Student: The target is a ChlI/MoxR AAA lid domain-containing protein, with this sequence: MFKMSVGYPDRADEVEILNRRIARKKDAVDVEVITDPARVVAMQQAIEDVYVDPAVRLYMVEVVSRTREDPRVLVGSSPRGSQALLKTGRAAAAMRGRDFVTPDDVKSIAELALAHRLILKPEHQIKGLEPGEVIQDVLRQVPVPTV

The starting design is a 77-residue minibinder: SSSFLESLISLANLKVLFKVLENSHFKDPDIQKKIKEIAKKMRAVIKKIEDNDDNDEEDFELLVYLFIELILALDDS

Co-folded model of the target and the binder:
């Protein structure tokens, strides 16, 4: 089975991209002028402070990586899909009153975050397969971390 | 953690976010339209939640769903 993506990192490198994104946000101060009310800024900061265990980070990367490996998929999700899962997973956890992401949070938003990032092979599109069905199959296949 | 939610992610803060987003200018007119439609739906759901505390679970999950759509639309802008 050949790899369909050009320039995609392996799973360890993709997890490192998430690690660097998480660390960069905690250490960096954006000096751009922010005209938003203080409440909006505080909400944005709260989402950025939501904890993501390393096992859940790997889970996000595994879900995205499996979209690239599914034989029904012509073009799978790029590493931007992993970053989308990170952002939306944190937002989902925050809305639900938690300061940490669970695998259930990731499952709940994975289709929304990833469906438009997949291009299915034409023979499957013609048969009526939807990207969301592939994502749900991937979610069933990827082992859920116990955190 | 409920104290964390009350201070940082509240219905009042979401209302402010929607006002800011409705007045924001986005290059892509389709993204602009999508963000405005999502914000309008979120305001309607928030008003429904505020007017009726008895059955919030379904409405709250709809609000979560719409918030996630909003974040994804902003990420595409």
């Amino acid at each position: 089975m050949f790899k369909m993506s050009v320039g995609y990192p392996d799973r360890a490198d993709e997890v490192e991209i998430l690690n660097r994104r998480i660390a960069r946000k905690k250490d960096a101060v954006d000096v751009e002028v922010i005209t938003d009310p203080a409440r909006v800024v505080a909400m944005q900061q709260a989402i950025e402070d939501v904890y993501v265990d390393p096992a859940v980070r790997l889970y996000m990367v595994e879900v995205v990586s499996r979209t690239r490996e599914d034989p029904r998929v012509l073009v799978g999700s790029s590493p931007r899909g992993s970053q989308a899962l990170l952002k939306t997973g944190r937002a989902a956890a925050a809305m639900r009153g938690r300061d940490f992401v669970t695998p259930d949070d990731v499952k709940s938003i994975a289709e929304l975050a990833l469906a438009h990032r997949l291009i299915l092979k034409p023979e499957h599109q013609i048969k009526g397969l939807e990207p969301g069905e592939v994502i749900q199959d991937v979610l069933r296949q990827v082992p859920v971390p116990t955190v | 953690s409920s104290s964390f939610l009350e201070s940082l992610i509240s219905l009042a803060n979401l209302k402010v976010l929607f006002k800011v987003l409705e007045n924001s200018h986005f290059k892509d007119p389709d993204i602009q339209k999508k963000i405005k439609e999502i914000a309008k739906k979120m305001r309607a759901v928030i008003k429904k939640i505020e007017d009726n505390d008895d059955n919030d679970e379904e409405d709250f999950e709809l609000l979560v769903y719409l918030f996630i759509e909003l974040i994804l639309a902003l990420d595409d802008s």

How does it sit?

Tutor: All structures and binding effects here are predictions, with nothing measured. The binder's fourth helix lays L63, V64, F67, I68 and L72 across a largely nonpolar target surface that includes T88, A91, M95 and L112. At the edges, binder E61 and D75 form salt bridges with target R96 and K87. Binder I9 and L14 reach target M43 and M95, while L17 and V20 extend toward target V40 and P37.

Student: What does L5->F do in the binder's first helix?

Tutor: It is predicted to improve binding. L5 has no lasting contact, whereas F5 rests against target A94, although binder L8 leaves target A42. The larger ring probably reaches nonpolar surface that leucine misses. This design becomes the parent, the basis for further replacements.

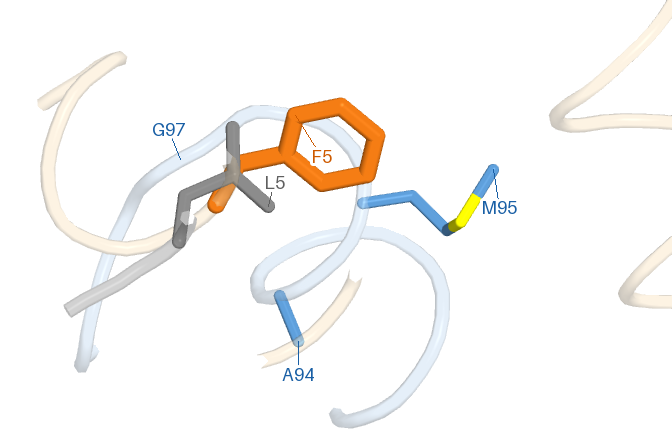
L5->F near target A94, M95 and G97, with the old binder overlaid on the new pose, the old side chain gray, the new one orange and target residues blue. Dashes in these pictures mark polar contacts in a single prediction; the text follows the consensus of the predictions, so the two can differ.

Student: And L17->A, in the second helix?

Tutor: That comes out behind in the prediction. L17 covers target V40, while A17 touches M43 instead. Binder V20 picks up target D36, but N13 loses target R39. A methyl group likely fills this space less well, so L17 stays.

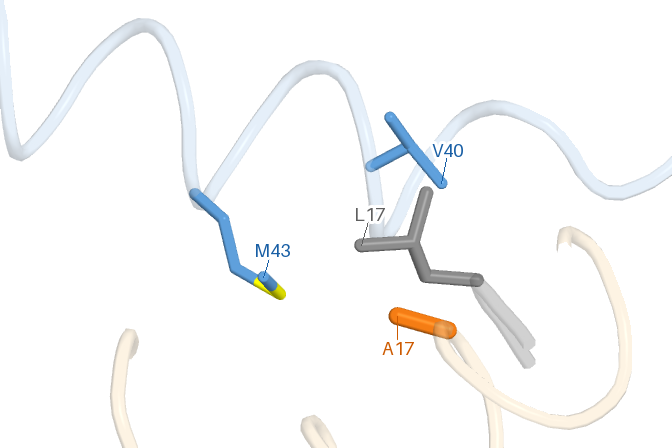
L17->A beside target V40 and M43.

Student: What about E69->M, in the fourth helix?

Tutor: It is predicted to be harmless, with no real gain. Both side chains lean on target L112, and binder F60 slips off target M95. Glutamate's carbon stem may already supply what this contact needs. The parent is unchanged.

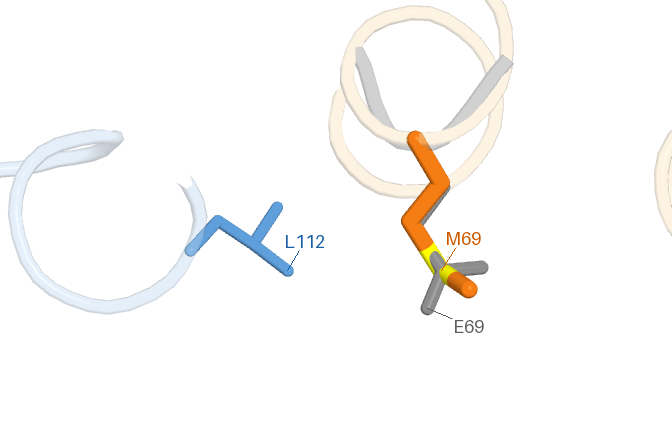
E69->M beside target L112.

Student: How do I9->V, D59->G and I68->V fare together?

Tutor: They are expected to reduce affinity, and are not kept. In the loop after the first helix, I9 spans target M43, A94 and M95, but V9 reaches only M95. V68 gives up target A91 while holding its other partners. Position 59 stays off the target, though glycine could weaken the fourth helix. Any of these might contribute.

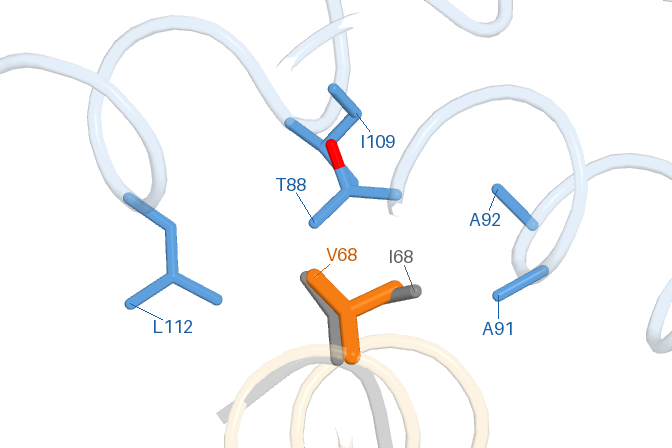
I68->V among target T88, A91, A92, I109 and L112.

Student: What happens with F60->E and L63->F?

Tutor: The pair is predicted to be very harmful. In the parent, both fourth-helix residues touch target M95, and F60 also meets R96. The new design has no reliable placement, so its contacts cannot be read. A negative charge or a bulky ring beside M95 could be responsible, and neither is retained.

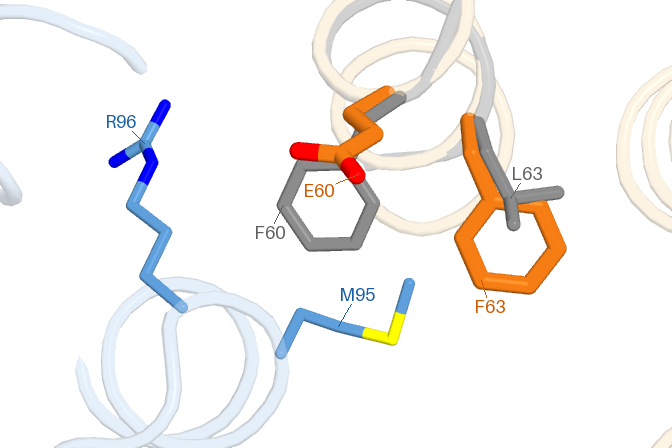
F60->E and L63->F near target M95 and R96, overlaid on the parent's pose.

Student: And F26->H with I68->M?

Tutor: This design is far inferior by the score, so the parent stands. Loop position 26 makes no lasting contact either way. M68 keeps target T88, A92 and I109 but loses A91 and L112, and the binder shifts, bringing L17 onto target M43. Long, flexible methionine may fit worse than a branched side chain, though H26 could also disturb the fold.

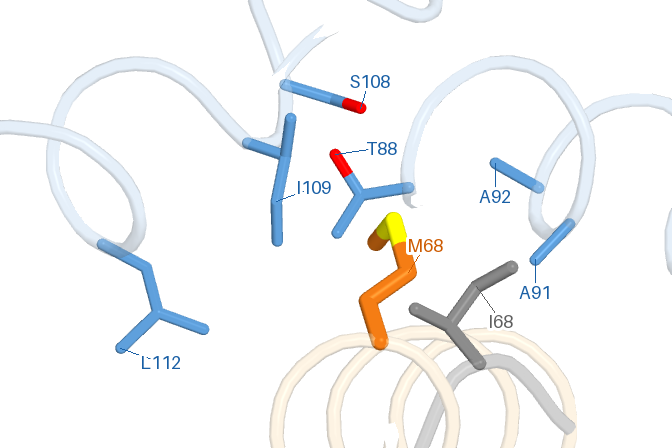
I68->M among target T88, A91, A92, I109 and L112.

Student: What comes of F4->Y, L17->P and E61->R?

Tutor: Together they are predicted to impair binding severely, leaving no trustworthy pose, and all are dropped. In the parent, F4 touches target D99, L17 covers V40 and E61 pairs with R96. Proline tends to break a helix, and R61 would face a like charge. Both are plausible causes, but neither can be separated from tyrosine's added hydroxyl.

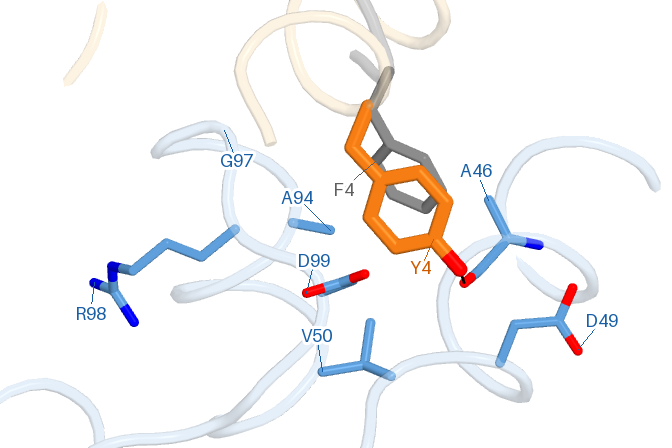
F4->Y near target V50, R98 and D99.

Student: How about S3->N with I68->V?

Tutor: This pair comes out ahead in the prediction and becomes the parent. In the first helix, N3 just grazes target G97, where S3 has no steady partner. V68 again releases A91 but holds T88, A92, I109 and L112. Binder V20 gains target V40 and V64 gains R96, while N13 loses R39 and F60 loses M95. The credit cannot be divided, but valine evidently can fit at 68, which points to I9->V or D59->G in the earlier setback.

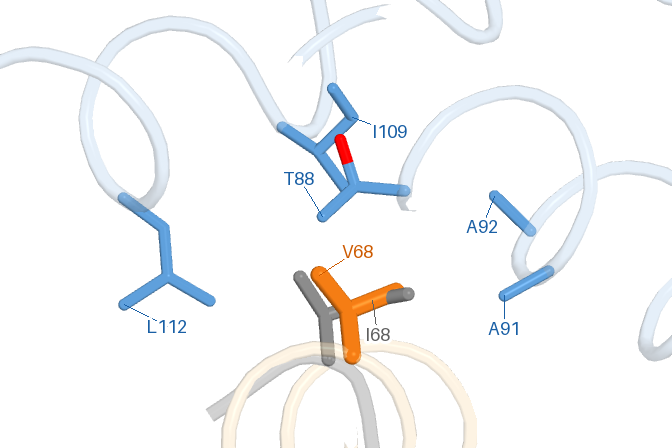
I68->V with target T88, A91, A92, I109 and L112.

Student: What do I9->S and N13->D do?

Tutor: They are predicted to be harmful and are left out. Small, polar S9 loses the hold of I9 on target M43, A94 and M95. In the second helix, D13 gives up M43 and only brushes target R39, despite their opposite charges. The binder moves, with L17 and V20 leaving target V40. Both designs that shrink I9 fall behind, suggesting its bulk matters, though neither changes it alone.

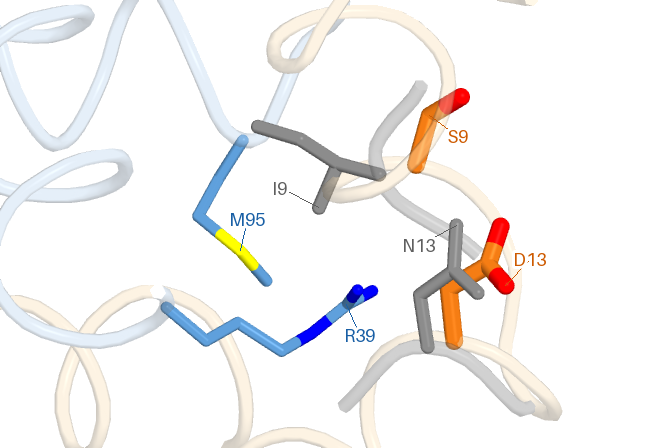
I9->S and N13->D near target R39 and M95, with the old binder overlaid on the new pose.

Student: And V16->I, A39->M and Y65->L in the binder?

Tutor: These are expected to enhance affinity, and all pass into the new parent. I16, in the second helix, keeps target R39 but drops D36. Binder position 39, in the third helix, stays clear of the target. L65 meets target L112 as Y65 does, while binder V68 loses it. The contacts do not explain the gain; better packing within the binder is one possibility.

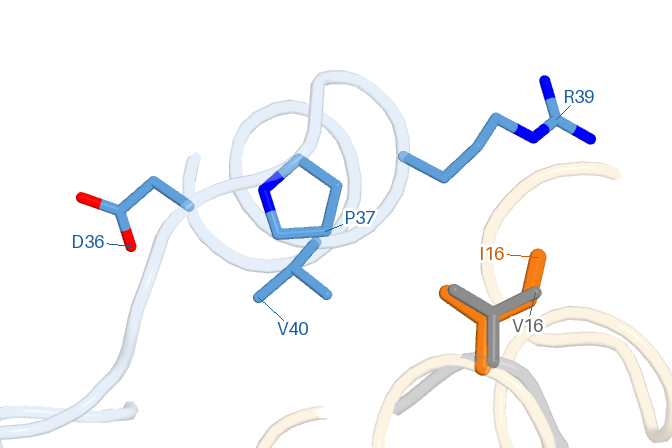
V16->I near target D36, P37, R39 and V40.

Student: What about V64->I with F67->L, in the fourth helix?

Tutor: The design is inferior by the score and is set aside. I64 keeps the partners of V64, target A92, M95 and R96. F67 bridges target I47, A91 and M95, whereas L67 reaches only M95, and the pose moves. Leucine seems too small to fill the ring's place.

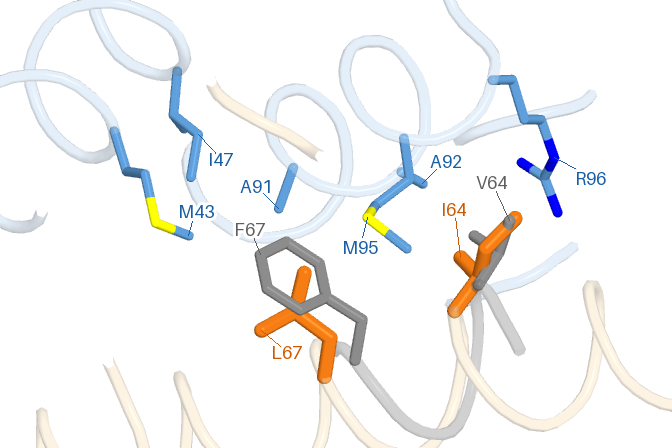
V64->I and F67->L among target I47, A91, A92, M95 and R96.

Student: And V64->I alone?

Tutor: It is predicted to be essentially neutral, so V64 remains. Position 64 has the same partners, although binder L14 leaves target M95 and F60 leaves R96. With the extra carbon tolerated here, F67->L is the likely cause of the pair's decline.

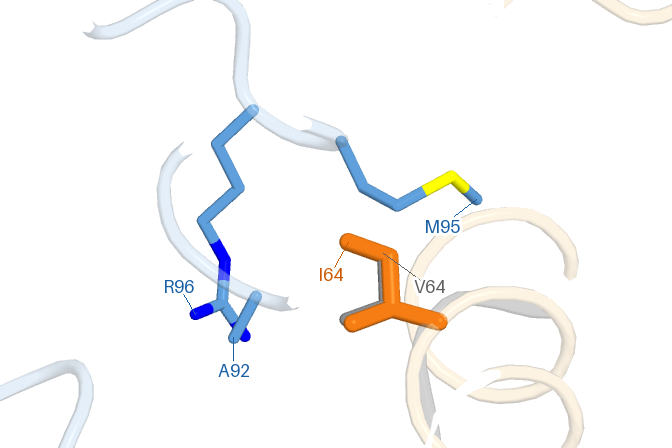
V64->I beside target A92, M95 and R96.

Student: What does L72->W do, farther along that helix?

Tutor: It is expected to reduce affinity sharply. L72 nestles among target T88, L112 and A113, and W72 loses T88. Binder F67 gains target M43, but that does not compensate. The broad, rigid indole probably cannot settle where leucine does, and L72 stays.

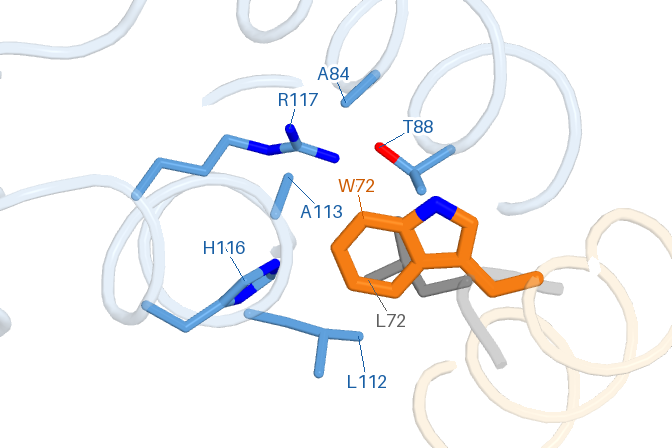
L72->W near target T88, L112 and A113.

Student: And F60->K?

Tutor: It comes out about level in the prediction, and the parent is kept. F60 lies against target M95 and R96, while K60 has no stable contact and the binder shifts. The ring therefore looks dispensable. The earlier collapse with F60->E and L63->F more likely reflects F63, or glutamate specifically, than the loss of F60.

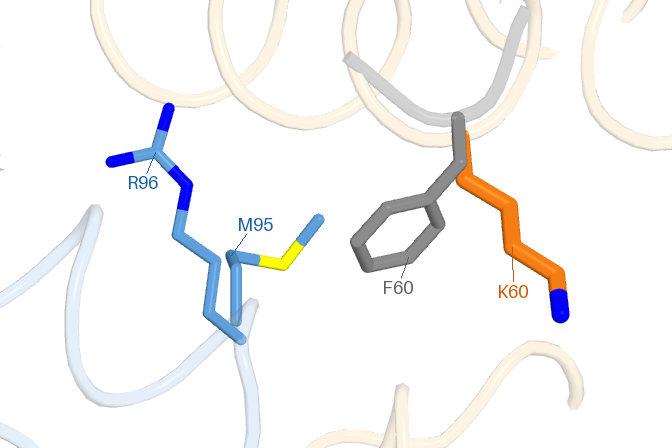
F60->K near target M95 and R96.

Student: How does S24->G with V68->E fare?

Tutor: It falls far behind in the prediction, with no dependable pose, and is discarded. S24 is a loop residue off the interface, while V68 sits against target T88 and I109. Burying a carboxylate there is the likelier problem, though glycine may also loosen the loop.

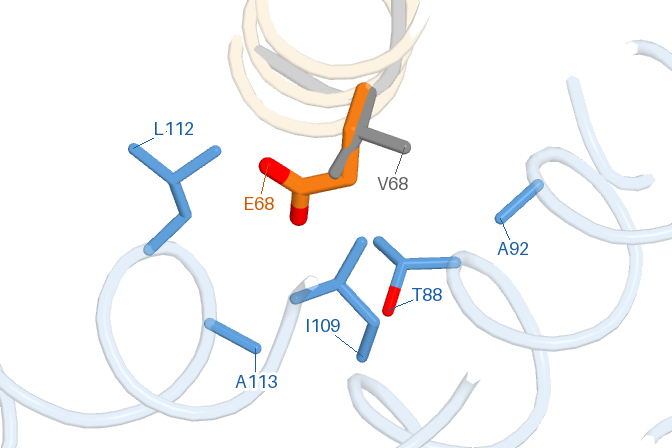
V68->E near target T88, A92, I109 and L112, overlaid on the parent's pose.

Student: What about N13->L and L21->M, in the second helix?

Tutor: They are predicted to impair binding and are not adopted. N13 hydrogen-bonds to target R39 and touches M43. L13 still lies against R39, but its side chain cannot make that bond and it leaves M43. Position 21 has no lasting contact either way. The lost polar pairing is a reasonable explanation, although M21 could alter the binder's own packing.

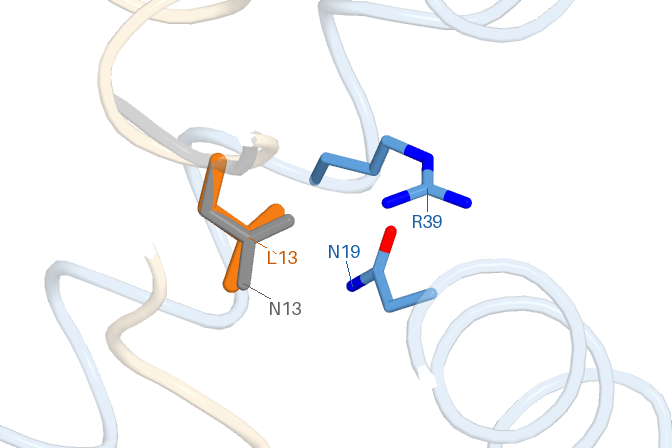
N13->L near target R39, with the old binder overlaid on the new pose.

Student: Which design is best overall?

Tutor: The one combining S3->N, L5->F, V16->I, A39->M, Y65->L and I68->V. It comes out far ahead of the start in the prediction, with a confidently modelled interface in which F5 now lies against target A46, V50, R98 and D99.

Its sequence is: SSNFFESLISLANLKILFKVLENSHFKDPDIQKKIKEIMKKMRAVIKKIEDNDDNDEEDFELLVLLFVELILALDDS

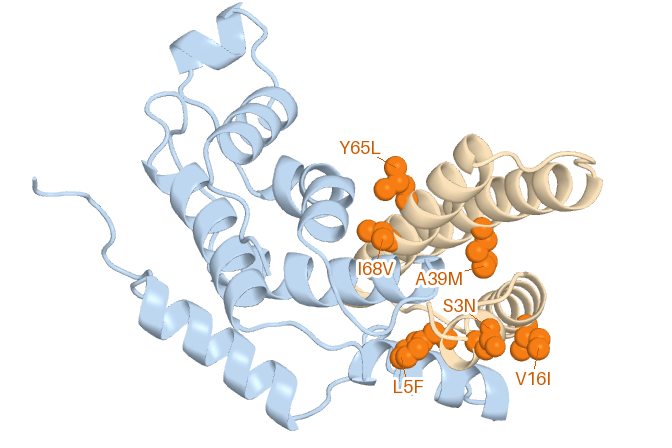
The final complex, with the target pale blue, the binder pale orange and side chains that differ from the start as orange spheres.

Student: So what does this target want from a binder?

Tutor: The predictions favor well-fitted nonpolar side chains with polar partners at the rim. On the binder, that means an aromatic ring at 5, a full-sized hydrophobe such as I9 over target M43, A94 and M95, and leucine at 17 over V40. Along the fourth helix, they favor valine or isoleucine at 64 and 68, phenylalanine at 67 across target I47, A91 and M95, and leucine at 72 among T88, L112 and A113. The best design also pairs binder N13, E61 and D75 with target R39, R96 and K87, though none is varied alone. Positions 60 and 69 allow some freedom.

The predictions disfavor alanine at 17 and tryptophan at 72 most directly. From combined replacements, they also argue against shrinking 9 or 67, enlarging 63, placing methionine or a charge at 68, reversing the charge at 61, and putting proline in the second helix.